Mutating an antibody Fv against restriction endonuclease subunit S

The target was restriction endonuclease subunit S from Pleurocapsales, possibly a single domain of it: MGIPSEIQYIIERLNIELDYIQEQTQHGLGILKPLLNRFPNNNLLVQFYGYLNNSLFVVDVYKRRIQIIIELLQQENLSSEEIQATGEELSNLQGKTIESKIGLENIIQRLEALL

The starting Fv, numbered sequentially along each chain, was: VH: QVQLQQSGAELVKPGASVKLSCKASGYGFTLYEMYWVKQRPGQGLEWIGEIDPEDGGTNFNEKFKSKATLTVDKSSSTAYMQLSSLTSEDSAVYYCTRGQPPLYWGQGTLVTVSA VL: DIQMTQSPASLSVSVGETVTITCRASENISNFLAWYQQKQGKSPQLLVYANLPDNDGVPSRFSGSGSGTQYSLKINSLQSEDFGSYYCQHVFVYTYTFGGGTKLEIK

Here is the predicted structure of the unmutated complex.
Amino acid sequence: MGIPSEIQYIIERLNIELDYIQEQTQHGLGILKPLLNRFPNNNLLVQFYGYLNNSLFVVDVYKRRIQIIIELLQQENLSSEEIQATGEELSNLQGKTIESKIGLENIIQRLEALL
Amino acid sequence: QVQLQQSGAELVKPGASVKLSCKASGYGFTLYEMYWVKQRPGQGLEWIGEIDPEDGGTNFNEKFKSKATLTVDKSSSTAYMQLSSLTSEDSAVYYCTRGQPPLYWGQGTLVTVSA
Amino acid sequence: DIQMTQSPASLSVSVGETVTITCRASENISNFLAWYQQKQGKSPQLLVYANLPDNDGVPSRFSGSGSGTQYSLKINSLQSEDFGSYYCQHVFVYTYTFGGGTKLEIK
């Protein structure tokens, strides 16, 4: 019943980053919602709202994928090929999470500039 | 493995109050708002309101603003809805759902108001 | 609050038919609209969430469309498991009201 330590570190880091994304997205929505309520047809604000809502959905999807991987890795008789596949999936999630974080930080910075 | 476990069915008299609970697990309780939804027998869904577990801030559908009170207990990861001055119109199933996107729903609590 | 008007209230249709359910918002909601399926005695399930890049786990026969104040859910080639109730909900900014629902009965 042991998850390889390299995989465990990736999972821990991913969860920290996903929590950060969730927290920053809620912060952005706090700024954005009053503005969008006042200017509901502003195309830029609408696009930001779309991005922020997508970020919340992505957090949920990635956390579910990580949980599936954790449950798989706790099984007995897992082949080295199956372990390698989980590492590859986690690497892919890492890359997508970093990309999402960069886009989110850009939007937050732009929203904060409007205050 | 997000789960929202709601309290059991209630049979109450008109004029009384009832307090329904929704215990959350499988995610950071303060990271998402909790929504409450009403469904009368054979009727549609009505959005009652939401609570932000971080600061207790609420927003309500105007129809329910004087009927429902939303609270949270962070230490038990539990959201509550109190319904006051019950009438037969309050007989319904009440759901909690984790806020946007509402992918996760509780099982519902049946409230029956009967003399 | 933004009001959501959903029609029809009920439909009786056969397996294999195509169904369209409509939803009108009292104000522009910029395509921020969700659709739910609810089977008898169960909690609602999200079918379509606008502006999601991916609708994993939803059969391709379900599709949402619309803009501004007018929206539709289309179900192509109805299956026997599609019976139940359908609801729209706006998810734009504040006060996320539902449409009145559509009961879909399979003949």

All structures and binding effects here were predicted by computer, not measured.

The first variant, light-chain Ser30→Asn/Tyr49→Trp, was favored by the calculation. Asn30 kept serine's contact with target Val46 and added a hydrogen bond to the backbone of target Pro40. Trp49 traded tyrosine's hydrogen bond to target Asn53 for packing against target Phe57, an aromatic partner that plausibly suited its larger ring. Either mutation could have been responsible, and both were carried forward.

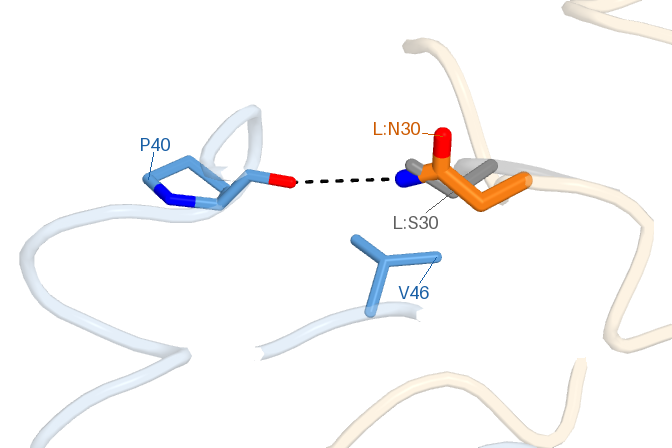
Light-chain Ser30→Asn near target Pro40 and Val46, with the old side chain gray, the new one orange and target residues blue. In every panel, a dashed line is a polar contact in that particular model; the description keeps to bonds found in a majority of the models.

Heavy-chain Arg98→Asn with light-chain Phe32→Val/Tyr96→Val was strongly disfavored by the calculation. No reliable binding pose emerged, so only the old contacts could be read. Arg98 had formed a salt bridge with target Asp60, Phe32 had rested on target Val46, Tyr49 and Gly50, and Tyr96 had hydrogen-bonded to target Lys33. Removing a charge and two rings probably took away too many supports at once.

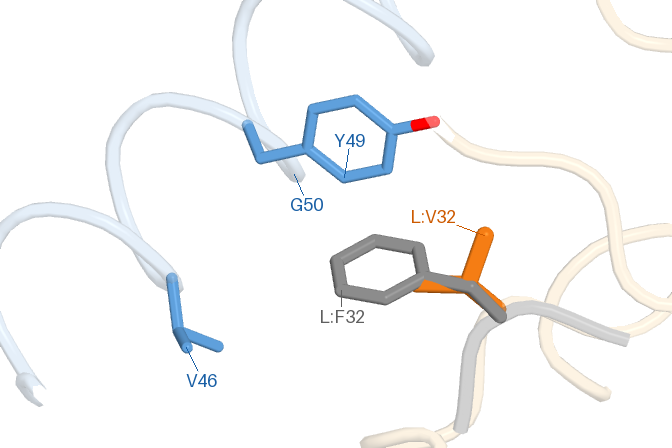
Light-chain Phe32→Val laid onto the earlier design's pose, with target Val46, Tyr49 and Gly50.

Combining heavy-chain Leu31→Asp with light-chain Phe92→Gly was predicted to impair binding. Asp31 made backbone hydrogen bonds to target Gln22 and Gln26 but lost leucine's packing on target Glu23, whose negative charge may have repelled it. Gly92 gained a backbone hydrogen bond to target Tyr49, though two neighbors lost theirs, and it had no side chain to replace the ring that had covered target Leu36, Pro40 and Tyr49.

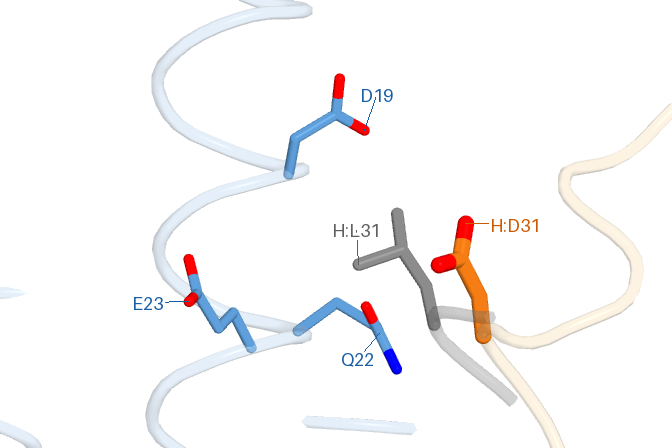
Heavy-chain Leu31→Asp with target Asp19, Gln22 and Glu23.

Heavy-chain Arg98→Lys plus light-chain Asn55→Leu/Phe92→Tyr was predicted to impair binding severely. Lys98 preserved the salt bridge to target Asp60, and Leu55 settled against target Phe57. Tyr92, however, kept only target Tyr49 and let go of Leu36 and Pro40, while light-chain Asn30 lost its hydrogen bond. The added hydroxyl may have fitted that nonpolar patch poorly, though the three mutations were not separated.

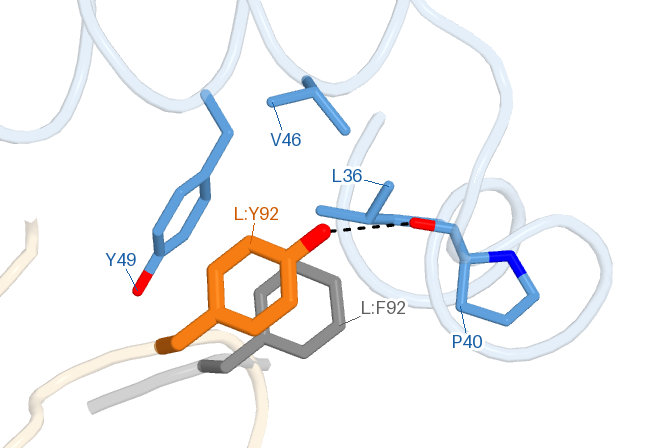
Light-chain Phe92→Tyr with target Leu36, Pro40, Val46 and Tyr49.

On its own, heavy-chain Leu103→Asn was predicted to improve binding. Leucine had lain against target Asp60, offering the carboxylate only hydrocarbon, whereas asparagine hydrogen-bonded to it. Elsewhere, heavy-chain Glu33 and Glu50 gained salt bridges to target Lys33, and heavy-chain Gln100 gained a hydrogen bond to it. These polar gains apparently outweighed a few losses, including the bond from light-chain Asn30 to target Pro40. This variant became the best design so far.

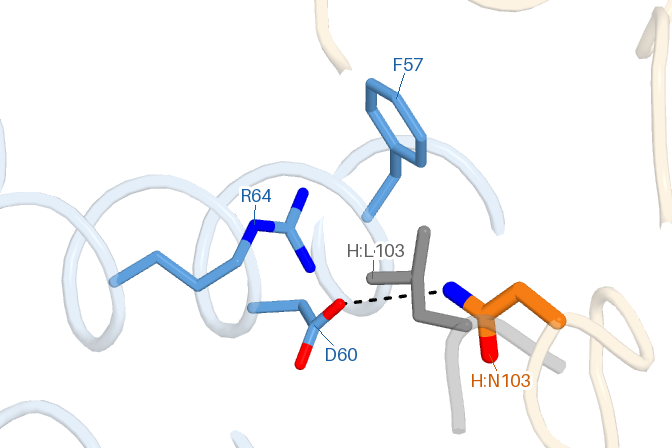
Heavy-chain Leu103→Asn with target Phe57, Asp60 and Arg64.

The calculation heavily disfavored heavy-chain Tyr35→Gln. Neither side chain touched the target consistently, so direct contacts did not explain the result. Heavy-chain Glu50 did lose its salt bridge to target Lys33, and light-chain Tyr94 its backbone hydrogen bond to target Asn37. The tyrosine may have been holding contact residues in position.

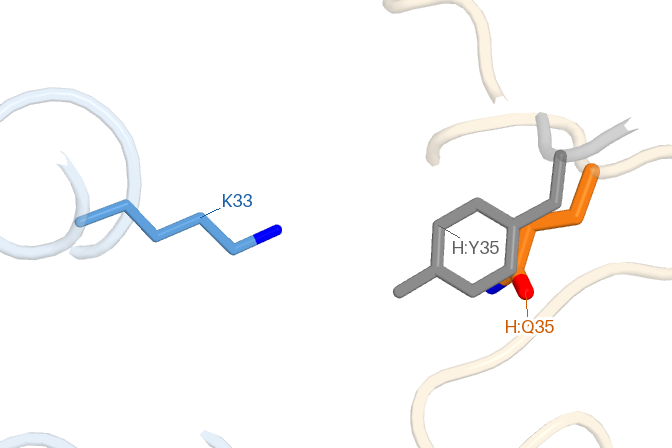
Heavy-chain Tyr35→Gln with target Lys33.

Light-chain Leu52→Ile left predicted binding essentially unchanged. Leucine had leaned on target Phe57 and isoleucine made no lasting contact, suggesting that this bit of packing contributed little. Leucine was retained.

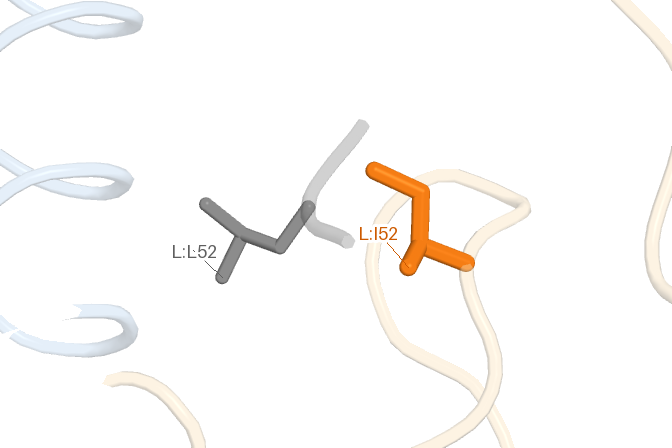
Light-chain Leu52→Ile, with the old binder laid onto the new pose and no target residue near enough to draw.

Heavy-chain Tyr32→Arg together with light-chain Asp54→Glu/Asp56→Ser was favored by the calculation. Tyr32 had engaged only target Gln22. Arg32 kept a hydrogen bond there, lay along target Leu56, bonded to its backbone and formed a salt bridge with target Asp60. A long side chain ending in several hydrogen-bond donors and a positive charge can serve all of these partners. Glu54 only grazed target Phe57 and Ser56 had no stable contact, so arginine was the likeliest contributor, although it was not tested alone. All three mutations entered the best design so far.

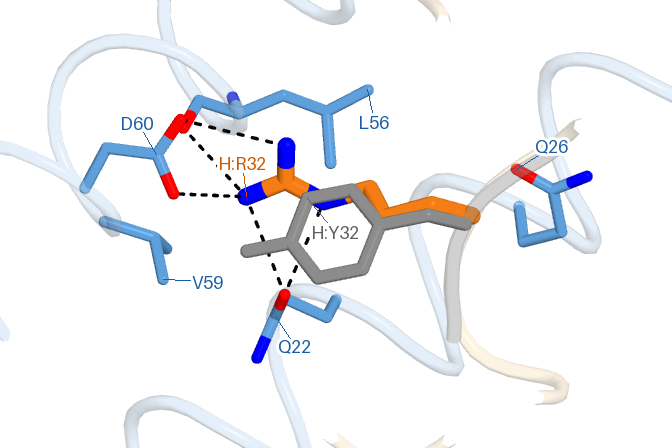
Heavy-chain Tyr32→Arg with target Gln22, Gln26, Leu56, Val59 and Asp60.

For heavy-chain Arg32→Lys with light-chain Phe32→Trp/Glu54→Leu, the prediction was greatly impaired binding. Lys32 held the salt bridge to target Asp60 but lost the hydrogen bonds to target Gln22 and Leu56, hinting that charge alone was insufficient. The bulkier Trp32 spread onto target Asn53 and may have crowded heavy-chain Gln100, which lost its hydrogen bonds to target Tyr49 and Asn53. Leu54, like the glutamate, hardly reached the target.

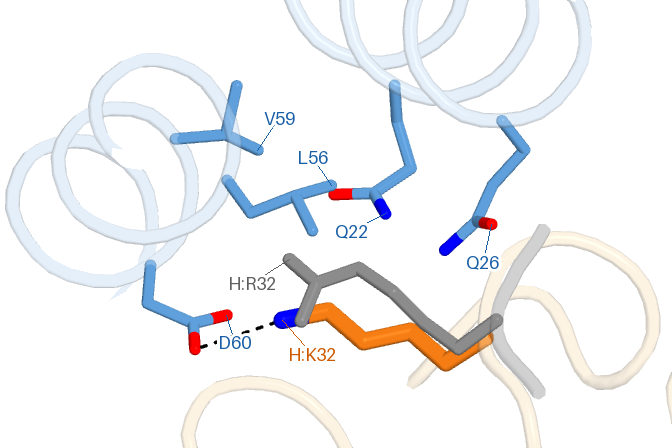
Heavy-chain Arg32→Lys with target Gln22, Gln26, Leu56, Val59 and Asp60.

Heavy-chain Leu31→Asn alongside light-chain Ser56→Arg/Phe92→Pro was sharply disfavored by the calculation. Asn31 gained backbone hydrogen bonds to target Gln22 and Gln26 but gave up packing on target Asp19 and Glu23. Since asparagine is neutral, lost surface contact could explain both this and the aspartate result better than repulsion. Pro92 kept the backbone bond to target Tyr49 but none of phenylalanine's packing, and Arg56 merely brushed the target. The same two heavy-chain Gln100 bonds disappeared, as did the Glu50 salt bridge.

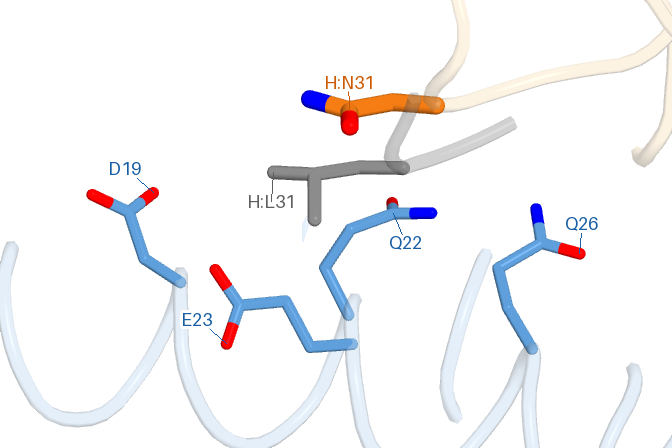
Heavy-chain Leu31→Asn with target Asp19, Gln22, Glu23 and Gln26.

The pairing of heavy-chain Gln100→His and light-chain Val93→Pro was predicted to impair binding. Glutamine had hydrogen-bonded to target Lys33, Tyr49 and Asn53. Histidine packed more broadly, reaching target Leu29 and Leu56, but kept only the Asn53 bond. Pro93 touched target Lys33 and Tyr49 in place of valine's partners Leu36, Asn37 and Pro40, and light-chain Phe92 lost its backbone hydrogen bond. The new packing apparently could not replace the polar network.

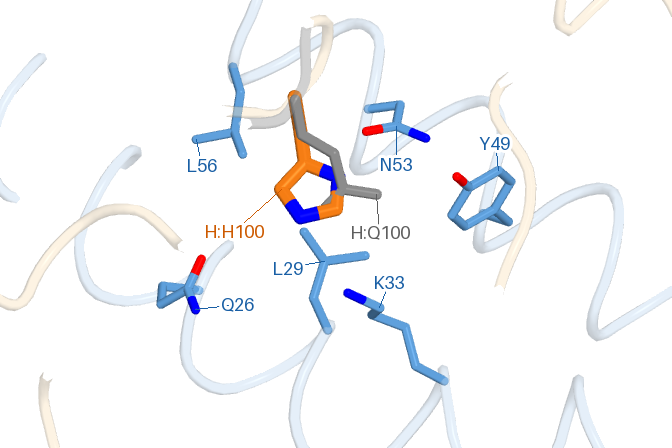
Heavy-chain Gln100→His with target Gln26, Leu29, Lys33, Tyr49, Asn53 and Leu56.

The calculation strongly disfavored heavy-chain Leu31→Arg/Gln100→Ala with light-chain Val93→Ser. Arg31 gained a salt bridge to target Glu23, but Ala100 could make none of glutamine's hydrogen bonds, and Ser93 lost valine's packing. The Fv shifted on the target, with heavy-chain Asp52 replacing Glu50 as a partner of target Lys33 and light-chain Phe32 leaving target Tyr49. Trimming two well-connected side chains probably cost more than the new ion pairs returned.

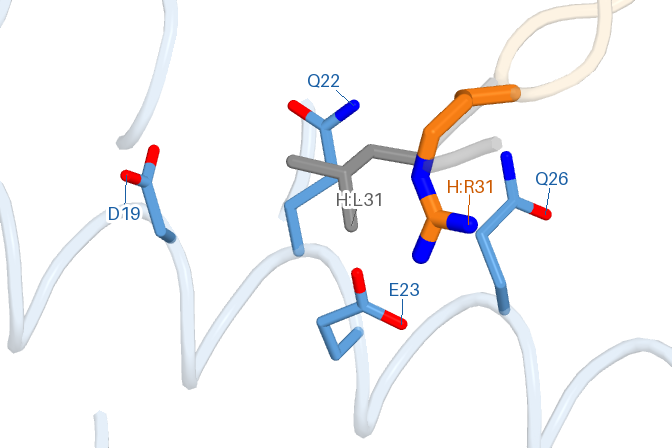
Heavy-chain Leu31→Arg with target Asp19, Gln22, Glu23 and Gln26.

Light-chain Tyr96→Gln, made alone, was disfavored by the calculation. Tyrosine had hydrogen-bonded to target Lys33, while glutamine only skimmed target Tyr49, and heavy-chain Gln100 lost its bond to that tyrosine. Glutamine can also accept a hydrogen bond, so the reach and rigidity of the ring were probably what mattered.

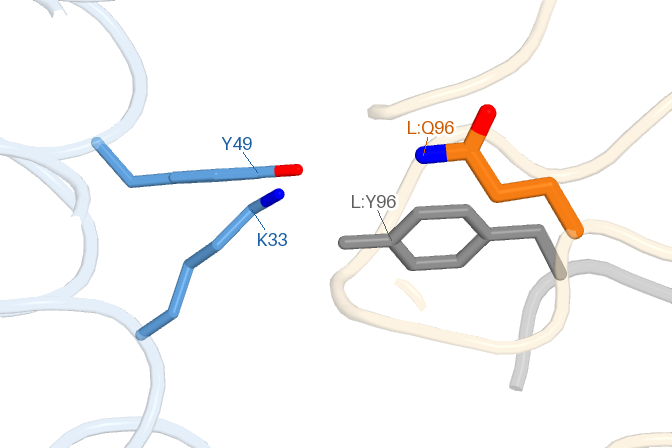
Light-chain Tyr96→Gln with target Lys33 and Tyr49.

Heavy-chain Arg32→Phe/Asp52→Phe with light-chain Phe32→Ser was predicted to impair binding substantially. The new heavy-chain Phe32 lay against target Gln22, Gln26 and Leu56 but could supply neither arginine's hydrogen bonds nor its salt bridge. Phe52 found no regular partner, where aspartate had only grazed target Gln26. Light-chain Ser32 lost the ring's packing on target Tyr49 and Gly50, so two separate footholds were probably weakened.

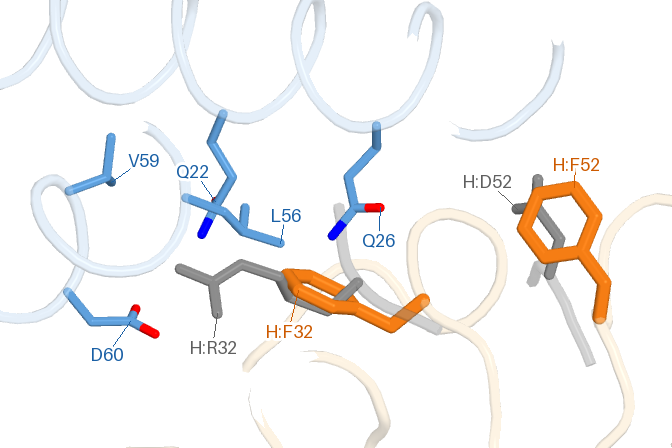
Heavy-chain Arg32→Phe/Asp52→Phe with target Gln22, Gln26, Leu56, Val59 and Asp60.

Heavy-chain Arg32→Gly/Glu50→Asp was also heavily disfavored by the calculation. The complex could not be modelled with confidence. Glycine removed the side chain that had linked target Gln22, Leu56 and Asp60, and aspartate, one carbon shorter than glutamate, may have fallen short of target Lys33.

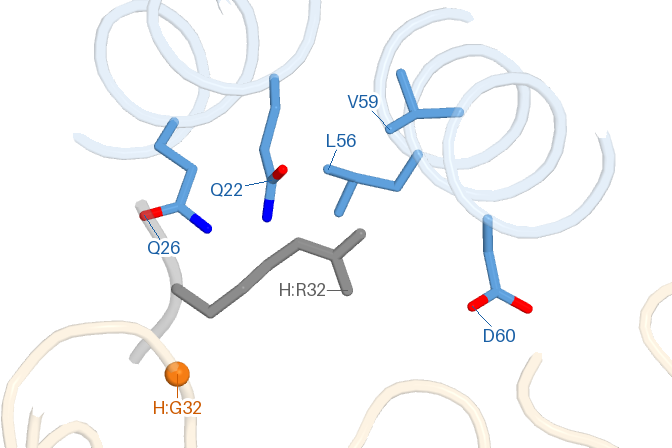
Heavy-chain Arg32→Gly with target Gln22, Gln26, Leu56, Val59 and Asp60.

The best design overall carried heavy-chain Tyr32→Arg/Leu103→Asn and light-chain Ser30→Asn/Tyr49→Trp/Asp54→Glu/Asp56→Ser. Its interface was modelled confidently, and it was predicted to bind far better than the starting Fv.

Its sequence was: VH: QVQLQQSGAELVKPGASVKLSCKASGYGFTLREMYWVKQRPGQGLEWIGEIDPEDGGTNFNEKFKSKATLTVDKSSSTAYMQLSSLTSEDSAVYYCTRGQPPNYWGQGTLVTVSA VL: DIQMTQSPASLSVSVGETVTITCRASENINNFLAWYQQKQGKSPQLLVWANLPENSGVPSRFSGSGSGTQYSLKINSLQSEDFGSYYCQHVFVYTYTFGGGTKLEIK

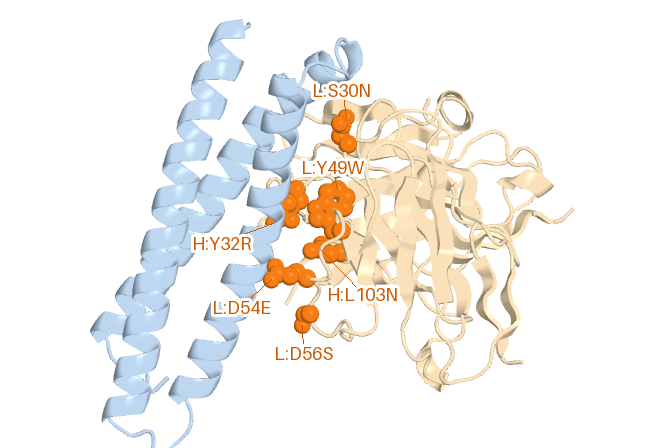
The whole final complex, with the target pale blue, the binder pale orange and side chains that differ from the start as orange spheres.

For this target, the predictions favored surrounding two charged residues with complementary partners. Target Asp60 took heavy-chain Arg32, Arg98 and Asn103, all positive or hydrogen-bond donors. Target Lys33 took heavy-chain Glu33 and Glu50, plus light-chain Tyr96 and heavy-chain Gln100, whose amide also reached target Tyr49 and Asn53. Around these, the calculation favored nonpolar packing: light-chain Phe92 and Val93 over target Leu36 and Pro40, light-chain Phe32 on target Tyr49 and Gly50, light-chain Trp49 on target Phe57, and heavy-chain Leu31 along target Asp19, Gln22 and Glu23.

The predictions argued against shrinking these side chains or trading hydrogen bonds for extra packing. Even conservative swaps, such as arginine to lysine or phenylalanine to tyrosine or tryptophan, appeared only in disfavored variants, though always with other mutations. The clearest single-residue preferences were for asparagine over leucine at heavy-chain 103, and for tyrosine over glutamine at both light-chain 96 and heavy-chain 35, the latter despite having no steady contact with the target.